The target was a peptidase S8/S53 domain-containing protein from Paenibacillus, possibly a single domain of it, with this sequence: MNNDSSHFGKEKVVIAIIDSGVSSDLNIKAKIKYSCNMSRNRSIEDGHGHGTALVGMLDEFCDNKVEFLIIKVLDDQCRCTSSTLLRALDIAIEMEPDIINLSLGTEDLSLRSQFEARWRTALSKDILLVTTTNEDNMSLPFMISGTIGVKANRALLNDRELYVDDHSVFHAIGSPHIIPWIKGKYVFINKNSFAPPYFIREFVNYKLNNYSSDNYSALVEFMKKCPLITKLNIKTLNAEMPNDLELYSNLLTIVRKIIPGFKEERSTFSQGLTMNGCLDILFSSEIILDHKIPFTHFNLHDFEYLSNLSNKIQKNV

The starting design was a 66-residue minibinder: MIVRAFGSDLKDARVESLVEWFAEWNEEDLEEAEELMKSGKFTEEDKEAVLDNPYSFKNILEKWRK

A model of the two together, with the target as the first chain:
């Protein structure tokens, strides 16, 4: 039964992406409400791919539940000055989005007070600052205690699970996963920069399906539902039983064209399945099913056993 | 001062992601894998092999151990 409360007082969540821009090659469903180029480049076009990946992930994850503000600060080497970032934060905050995503940071810790001032202004306007960090957790704005830090964790196998550590940092799936890139490409990657979209997907779904008058109240309740990282049990990846035998048979036919002599009980990768082969299986499956498959929902573990891939595809069509 | 995206060198980030995945799920020593990646003996050809299929790293690591 569809629950009308899923659209409780608000139709869409507005997300500001402060990053390298967005490529014109990216085909998205969500509306871009505002775009601004603050980089040395002459347009919002993403010549690197980093910002394009974030927008593409969020567009597919949130499926018409979000709208974007795109602010390009990072050049094609994914760098900018701190003064440019701080100005971009001021512009984004003035527009009062629900979320500002900052998959970036600076290791110049002398800038702490300037980032904290922007965070306090964002807080006063009910704006969540979602960010990530370097390997040693020593970057801004991540170190500002009120920001929402999200990191990739290799022990997490399920892209729909988030855990919280003892510093209130969210941990998302750490398996290499499919992201869109520039020039119509898809790549497999797992790095902290691409962890925030997993938090945003789950938070957006939570907020839109539950009554809440503001983002910070929703965040507090959402965080209570996330397990502590110390409760994480390491699981063995095993082949499941296929739920849909017709779909599985179709996939088996596809894979056997790629890997003659393929044995169903063994890892696809140990039998020579390539990263491009993974993408080819998904493209072929779209043709056979006559249905779009959301590629960014898939990670490397989904492809290791064909039965698991079959079940994952079934759940996402 | 300089602001940057973390993990913005896509090629190295992709290779690292795949090697770490391989080491974790094939009972290989992750610290040893990381040492190889930093050793100067992990060539551009090796990186391309890993990008194609991460199981290629098994042979690369075995050669390095010798």
């Amino acid at each position: 039964m569809n629950n009308d409360s899923s659209h409780f007082g608000k139709e869409k969540v507005v997300i500001a992406i402060i990053d390298s821009g967005v490529s014109s090659d990216l085909n998205i469903k969500a509306k871009i409400k505002y775009s601004c180029n603050m980089s040395r480049n002459r347009s919002i076009e993403d010549g690197h791919g980093h910002g394009t990946a974030l927008v593409g992930m969020l567009d597919e994850f949130c499926d018409n539940k979000v709208e974007f503000l795109i602010i390009k600060v990072l050049d094609d080497q994914c760098r900018c000055t701190s003064s440019t970032l701080l100005r971009a934060l001021d512009i984004a905050i003035e527009m009062e989005p629900d979320i500002i995503n900052l998959s970036l940071g600076t290791e110049d810790l002398s800038l702490r007070s300037q980032f904290e001032a922007r965070w306090r202004t964002a807080l006063s306007k009910d704006i969540l600052l979602v960010t990530t960090t370097n390997e040693d957790n020593m970057s801004l704005p991540f170190m500002i205690s009120g920001t929402i830090g999200v990191k990739a964790n290799r022990a997490l196998l399920n892209d729909r699970e988030l855990y919280v550590d003892d510093h209130s940092v969210f941990h998302a799936i750490g398996s290499p996963h499919i992201i869109p890139w520039i020039k119509g490409k898809y790549v497999f990657i797992n790095k902290n920069s691409f962890a925030p979209p997993y938090f945003i997907r789950e938070f957006v779904n939570y907020k839109l399906n539950n009554y809440s008058s503001d983002n910070y109240s929703a965040l507090v309740e959402f965080m209570k539902k996330c397990p502590l990282i110390t409760k994480l049990n390491i699981k063995t990846l095993n082949a499941e039983m296929p739920n849909d035998l017709e779909l599985y048979s179709n996939l088996l036919t596809i894979v056997r064209k790629i890997i003659p002599g393929f044995k169903e009980e063994r890892s696809t990768f140990s039998q020579g399945l390539t990263m491009n082969g993974c993408l080819d299986i998904l493209f072929s499956s779209e043709i056979i099913l006559d249905h779009k498959i959301p590629f960014t929902h898939f990670n490397l573990h989904d492809f290791e056993y064909l039965s698991n891939l079959s079940n994952k595809i079934q759940k996402n069509v | 001062m300089i602001v940057r995206a973390f993990g913005s060198d896509l090629k190295d980030a992709r290779v690292e992601s795949l090697v770490e995945w391989f080491a974790e799920w094939n009972e290989e020593d992750l610290e040893e894998a990381e040492e190889l990646m930093k050793s100067g003996k992990f060539t551009e050809e090796d990186k391309e092999a890993v990008l194609d299929n991460p199981y290629s790293f098994k042979n690369i690591l075995e050669k390095w151990r010798k």

The site was extended. The binder's N-terminal strand paired with the target's backbone at Cys80 and Gly105, its first helix ran past the target's Trp181, Ile189, Pro176 and His301, and a later segment met the target's Phe269 and Met275. All structures and outcomes described here were computed by a model, and none was measured. Each round applied swaps to the best binder so far, called the template. Swapped residues always belong to the binder, and the partners they touch to the target.

Round 1 combined Met1Arg, Glu20Phe and Leu51Phe. Met1 had hydrogen-bonded to Ser82 and rested on Asp108, Glu20 in the first helix had formed a salt bridge with Arg154, and Leu51 had grazed Met275. Predicted affinity decreased. Arg1 kept the Ser82 bond and Phe51 stayed peripheral, while Phe20 merely leaned on Arg154. Leaving that arginine without an acidic partner may have contributed, though no swap was tested alone.

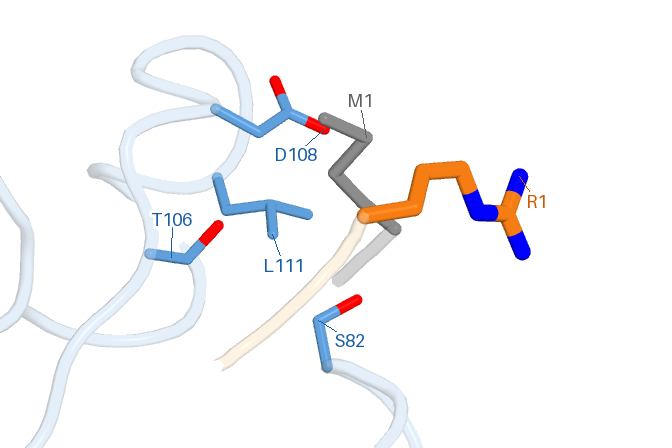
Met1Arg near the target's Ser82 and Asp108, with the old side chain gray, the new one orange and target residues blue. Dashes in these pictures mark polar contacts in a single prediction; only those that persist from model to model count as bonds in the text.

Round 2 introduced Val3Ile, Phe6Ala and Leu10Ala. Val3 had nestled against Cys80, Leu85 and Leu104, the loop residue Phe6 against Leu104 and Thr132 to Asn134, and Leu10 against Trp181. The set was predicted to destabilize the complex severely, and the binder could not be placed reliably. The two alanines plausibly removed too much hydrophobic surface.

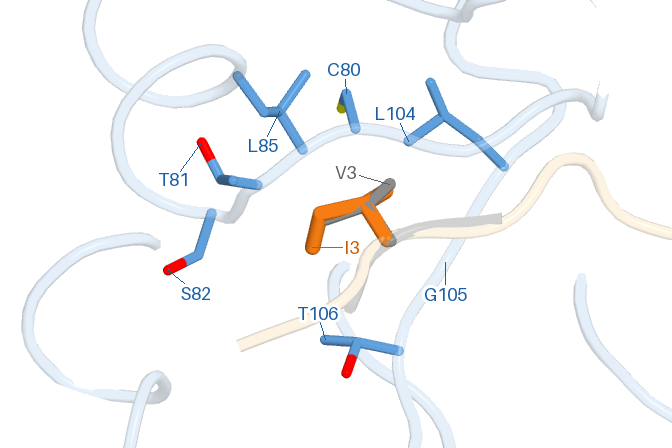
Val3Ile among the target's Cys80, Leu85 and Leu104.

Leu10His, Ser17Glu and Glu24Asp, all in the first helix, made up round 3. Leu10 had covered Trp181, Ser17 had lain against Ile189 and bonded to the Asn190 backbone, and Glu24 had scarcely reached Arg154. Computed binding went down sharply, leaving no trustworthy arrangement. A polar ring at position 10, or a longer, charged side chain at the close-fitting position 17, could have been responsible.

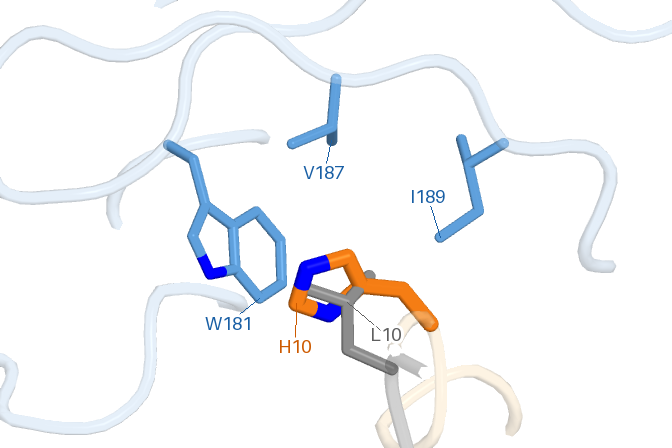
Leu10His beside the target's Trp181, Val187 and Ile189.

Round 4 tested Leu18Phe alone, at a first-helix position that had touched Pro176. Predicted affinity was much lower. The binding mode became uncertain, so no contacts explained the result; the larger ring may have been hard to accommodate in this template.

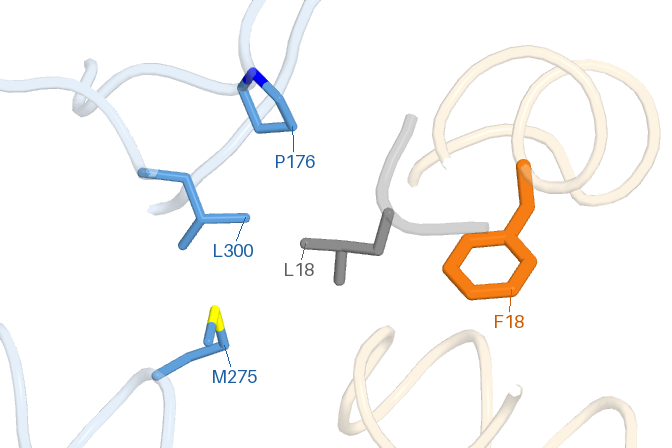
Leu18Phe laid onto the earlier design's pose, near the target's Pro176, Met275 and Leu300.

In round 5 the swaps were Phe6Met, Glu16Met and Ser17Thr. Phe6 had filled the space by Leu104 and Thr133, Glu16 had paired with Lys191, and Ser17 had bonded to Asn190. Together they were predicted to be very harmful, and no dependable complex emerged. Losing the aromatic ring or adding a branch at position 17 might each have spoiled the fit.

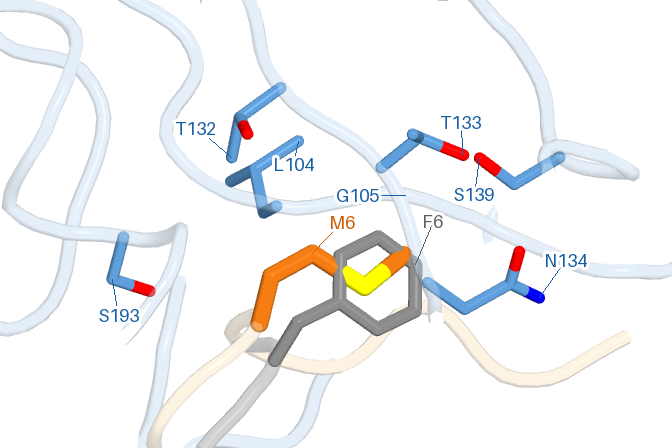
Phe6Met among the target's Leu104, Thr132, Thr133 and Asn134.

Round 6 made the single swap Trp21Phe. This first-helix tryptophan had contacted Pro176, Phe269, Leu300 and His301, also hydrogen-bonding to the histidine. Predicted affinity fell steeply. Phe21 touched Ser175, Pro176 and His301 but missed Phe269 and Leu300, and the binder's Arg14 and Asp52 lost interactions too. The indole's breadth and its NH donor apparently helped to seat the whole helix.

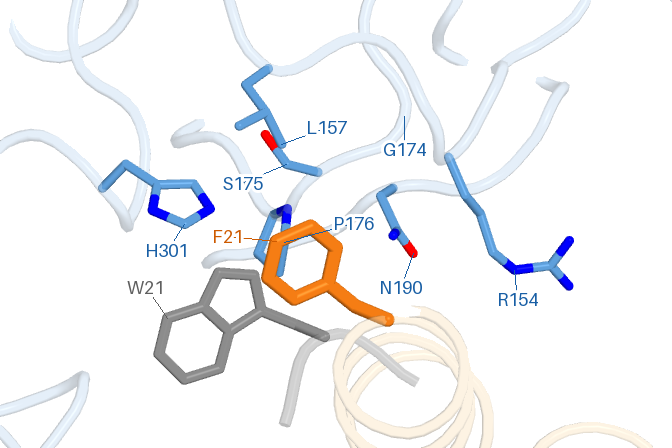
Trp21Phe near the target's Ser175, Pro176 and His301.

Tyr55Pro followed in round 7. Tyr55, in the binder's fourth helix, had lain on Phe269 and Ser270 and hydrogen-bonded to Glu304. The swap was predicted to destabilize the complex greatly, with no credible placement remaining. Proline lacks both the aromatic ring and the hydroxyl, and directly after the binder's Pro54 it may also have distorted the helix.

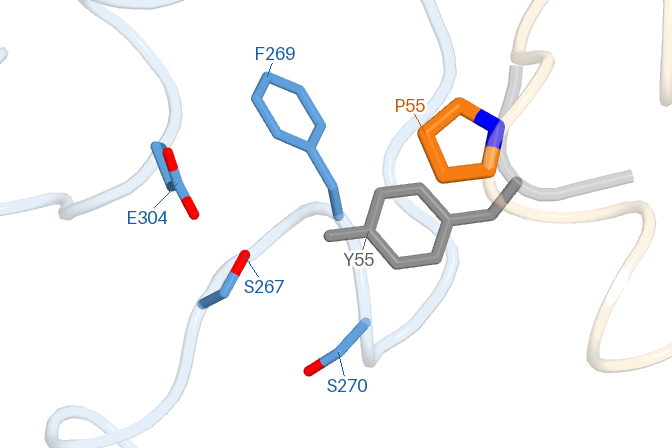
Tyr55Pro beside the target's Phe269, Ser270 and Glu304.

Round 8 joined Ile2Tyr to Glu24Asp and Leu51Phe. Ile2, in the strand, had touched Arg79 and bonded through its backbone to Thr106, while the other two had only brushed Arg154 and Met275. Computed binding dropped heavily, and the model settled on no clear pose. Tyrosine may have disturbed the strand pairing, but the cause remained unresolved.

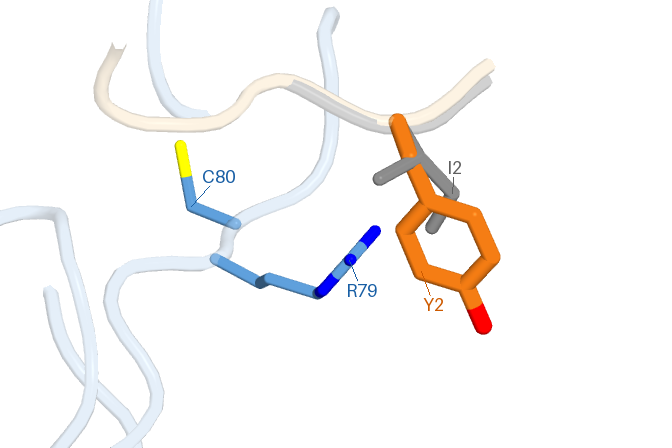
Ile2Tyr next to the target's Arg79 and Cys80.

Round 9 brought Arg4Asn, Arg14Gln and Glu24Asp to what was still the starting design. Arg4 had made a backbone bond with Gly105 and a salt bridge with Glu107, Arg14 had lain across Val187 and Ile189, and Glu24 had been at the margin of Arg154. Predicted affinity increased, and all three swaps entered the template. Asn4 kept the backbone bond without the salt bridge, Gln14 retained Val187, and Asp24 formed a salt bridge with Arg154. That new pairing may have helped, although Asp24 had also appeared in two unfavorable combinations.

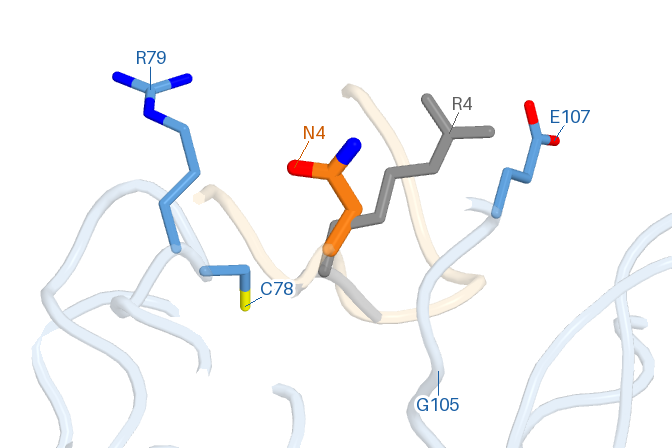
Arg4Asn near the target's Gly105 and Glu107.

Round 10 tried Gly7Gln, at a loop position with no persistent partner. It was predicted to be harmless but brought no gain, and the template was retained. Gln7 found no lasting contact either, which suggested that its side chain had little role in the interface.

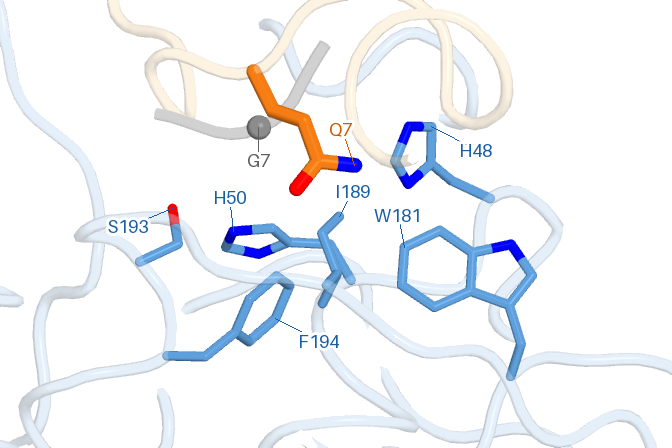
Gly7Gln in the vicinity of the target's His48, His50 and Trp181.

Round 11 applied Leu18Phe to the current template, in which the leucine still touched Pro176. Computed binding went up, and the swap was kept. Phe18 reached Phe188 and Met275 as well as Pro176, while the binder's Gln14 shifted onto Ile189 and bonded to the Phe188 backbone. The ring probably filled a hydrophobic recess more completely. Given round 4, that benefit seemed to depend on the intervening swaps, perhaps on the smaller Gln14 one helical turn away.

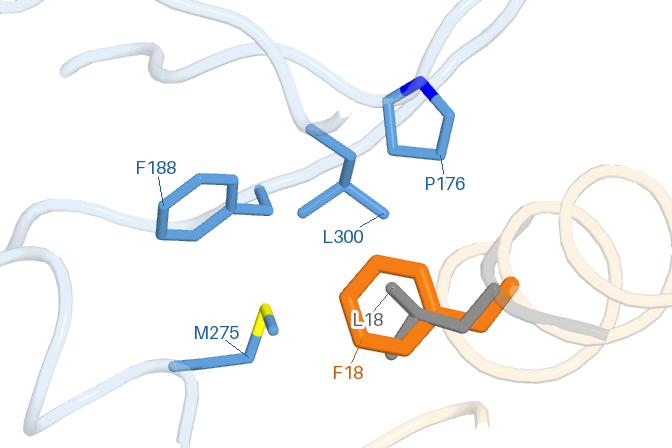
Leu18Phe among the target's Pro176, Phe188 and Met275.

Trp25Lys was the only swap in round 12. Trp25, further along the first helix, had rested on Leu157 and His301. Predicted affinity was essentially unchanged, so the template stood. Lys25 lay against Glu304 instead, implying that this position did not need an aromatic ring.

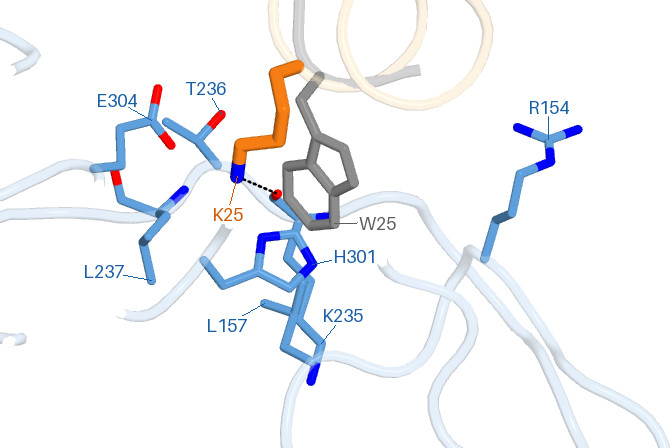
Trp25Lys near the target's Leu157, His301 and Glu304.

Round 13 grouped Ala5Glu, Gln14Thr and Asp52His. Ala5 had made backbone bonds to Ser103 and Ser193, Gln14 had engaged Phe188 and Ile189, and Asp52 in the third helix had touched Thr274 and paired with the Met275 backbone. The combination was predicted to be strongly harmful and gave no reliable structure for the complex. Glutamate may have crowded the tightly held loop, and threonine may have been too short to reach Phe188.

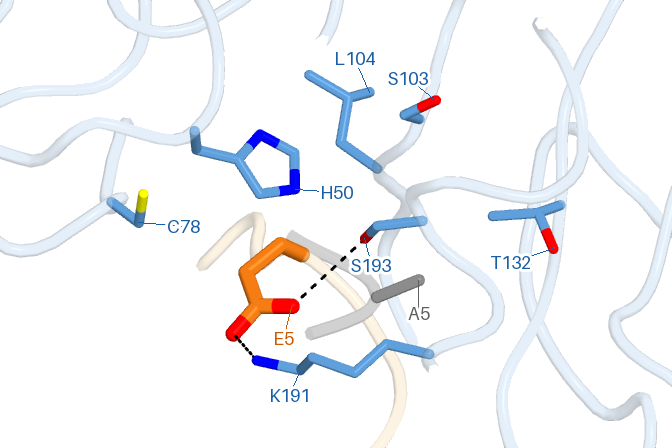
Ala5Glu near the target's His50, Ser103 and Ser193.

Round 14 examined Ile2Val. The strand had by then slipped in the model, so that Ile2 occupied Val3's original place, bonding to Cys80 and touching Ser82, Leu85, Leu104 and Thr106. Computed binding held about level, and the swap was not adopted. Val2 kept all but the Thr106 contact, so either branched aliphatic residue appeared to suit this pocket.

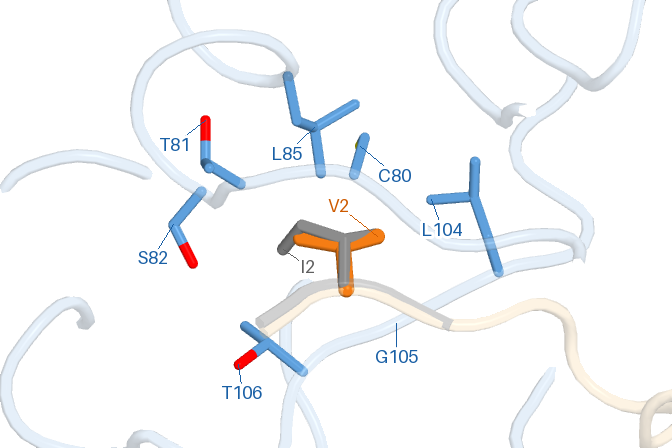
Ile2Val among the target's Cys80, Leu85 and Leu104.

Round 15 comprised Ile2His, Glu16Thr and Trp25Arg. Ile2 had occupied the pocket by Cys80, Glu16 had paired with Lys191 but sat near the like-charged Glu135, and Trp25 had covered Leu157 and His301. The swaps were predicted to stabilize the complex and were carried forward. His2 bonded to Thr106 through its backbone as the binder's Val3 returned to Cys80. Thr16 had no steady partner, and Arg25 touched Leu237 and formed a salt bridge with Glu304. The restored strand register, the relieved repulsion and the new charge pair could all have contributed.

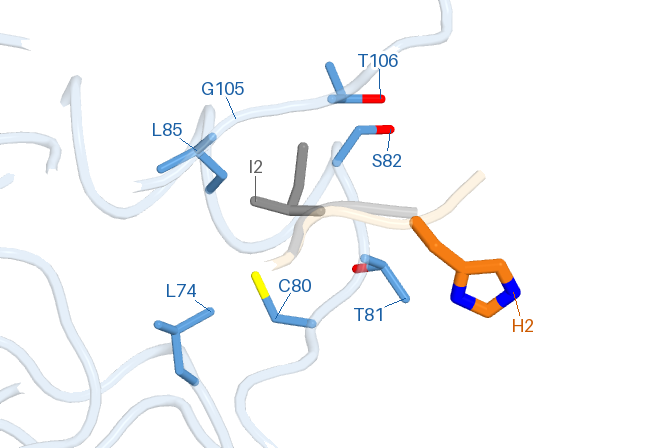
Ile2His near the target's Cys80, Leu85 and Thr106.

Round 16 tested Glu20Gln, where the glutamate had lain against Arg154 and formed a salt bridge with it. Predicted affinity hardly moved, and the template kept Glu20. Gln20 preserved the contact without the charge pair, which may have been dispensable now that the binder's Asp24 also engaged Arg154.

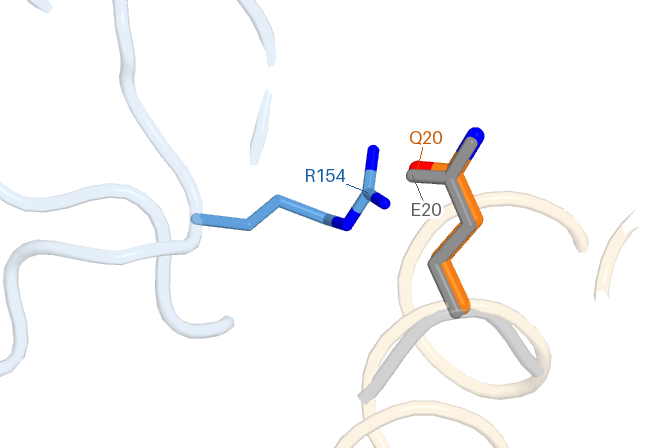
Glu20Gln beside the target's Arg154.

The best design overall came from round 15, with a confidently modelled interface and a much higher predicted affinity than the start. It carried Ile2His, Arg4Asn, Arg14Gln, Glu16Thr, Leu18Phe, Glu24Asp and Trp25Arg: MHVNAFGSDLKDAQVTSFVEWFADRNEEDLEEAEELMKSGKFTEEDKEAVLDNPYSFKNILEKWRK

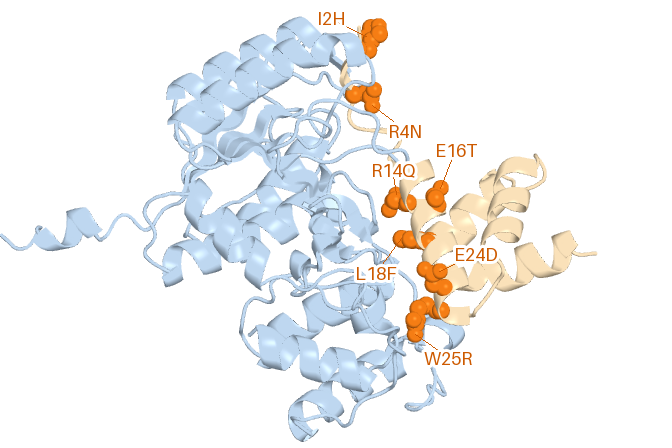
The whole final complex, with the target pale blue, the binder pale orange and side chains that differ from the start as orange spheres.

Taken together, the predictions favored a binder strand paired with the target's Cys80 and Gly105, with a branched aliphatic side chain against the target's Leu85 and Leu104. Single swaps gave the clearest support to the binder's Trp21 and Tyr55, aromatics with hydrogen-bonding groups, and to Phe18, although only after round 9. Grouped swaps suggested keeping the binder's Phe6 and Leu10 hydrophobic, Ala5 and Ser17 small, and Gln14 and Asp52 in place. Around this core, the model preferred an acid facing the target's Arg154 and an arginine facing its Glu304, while tolerating glutamine at binder positions 7 and 20. It disfavored shrinking Trp21, putting proline at 55, and combinations that trimmed the hydrophobic anchors or enlarged the small, closely held residues.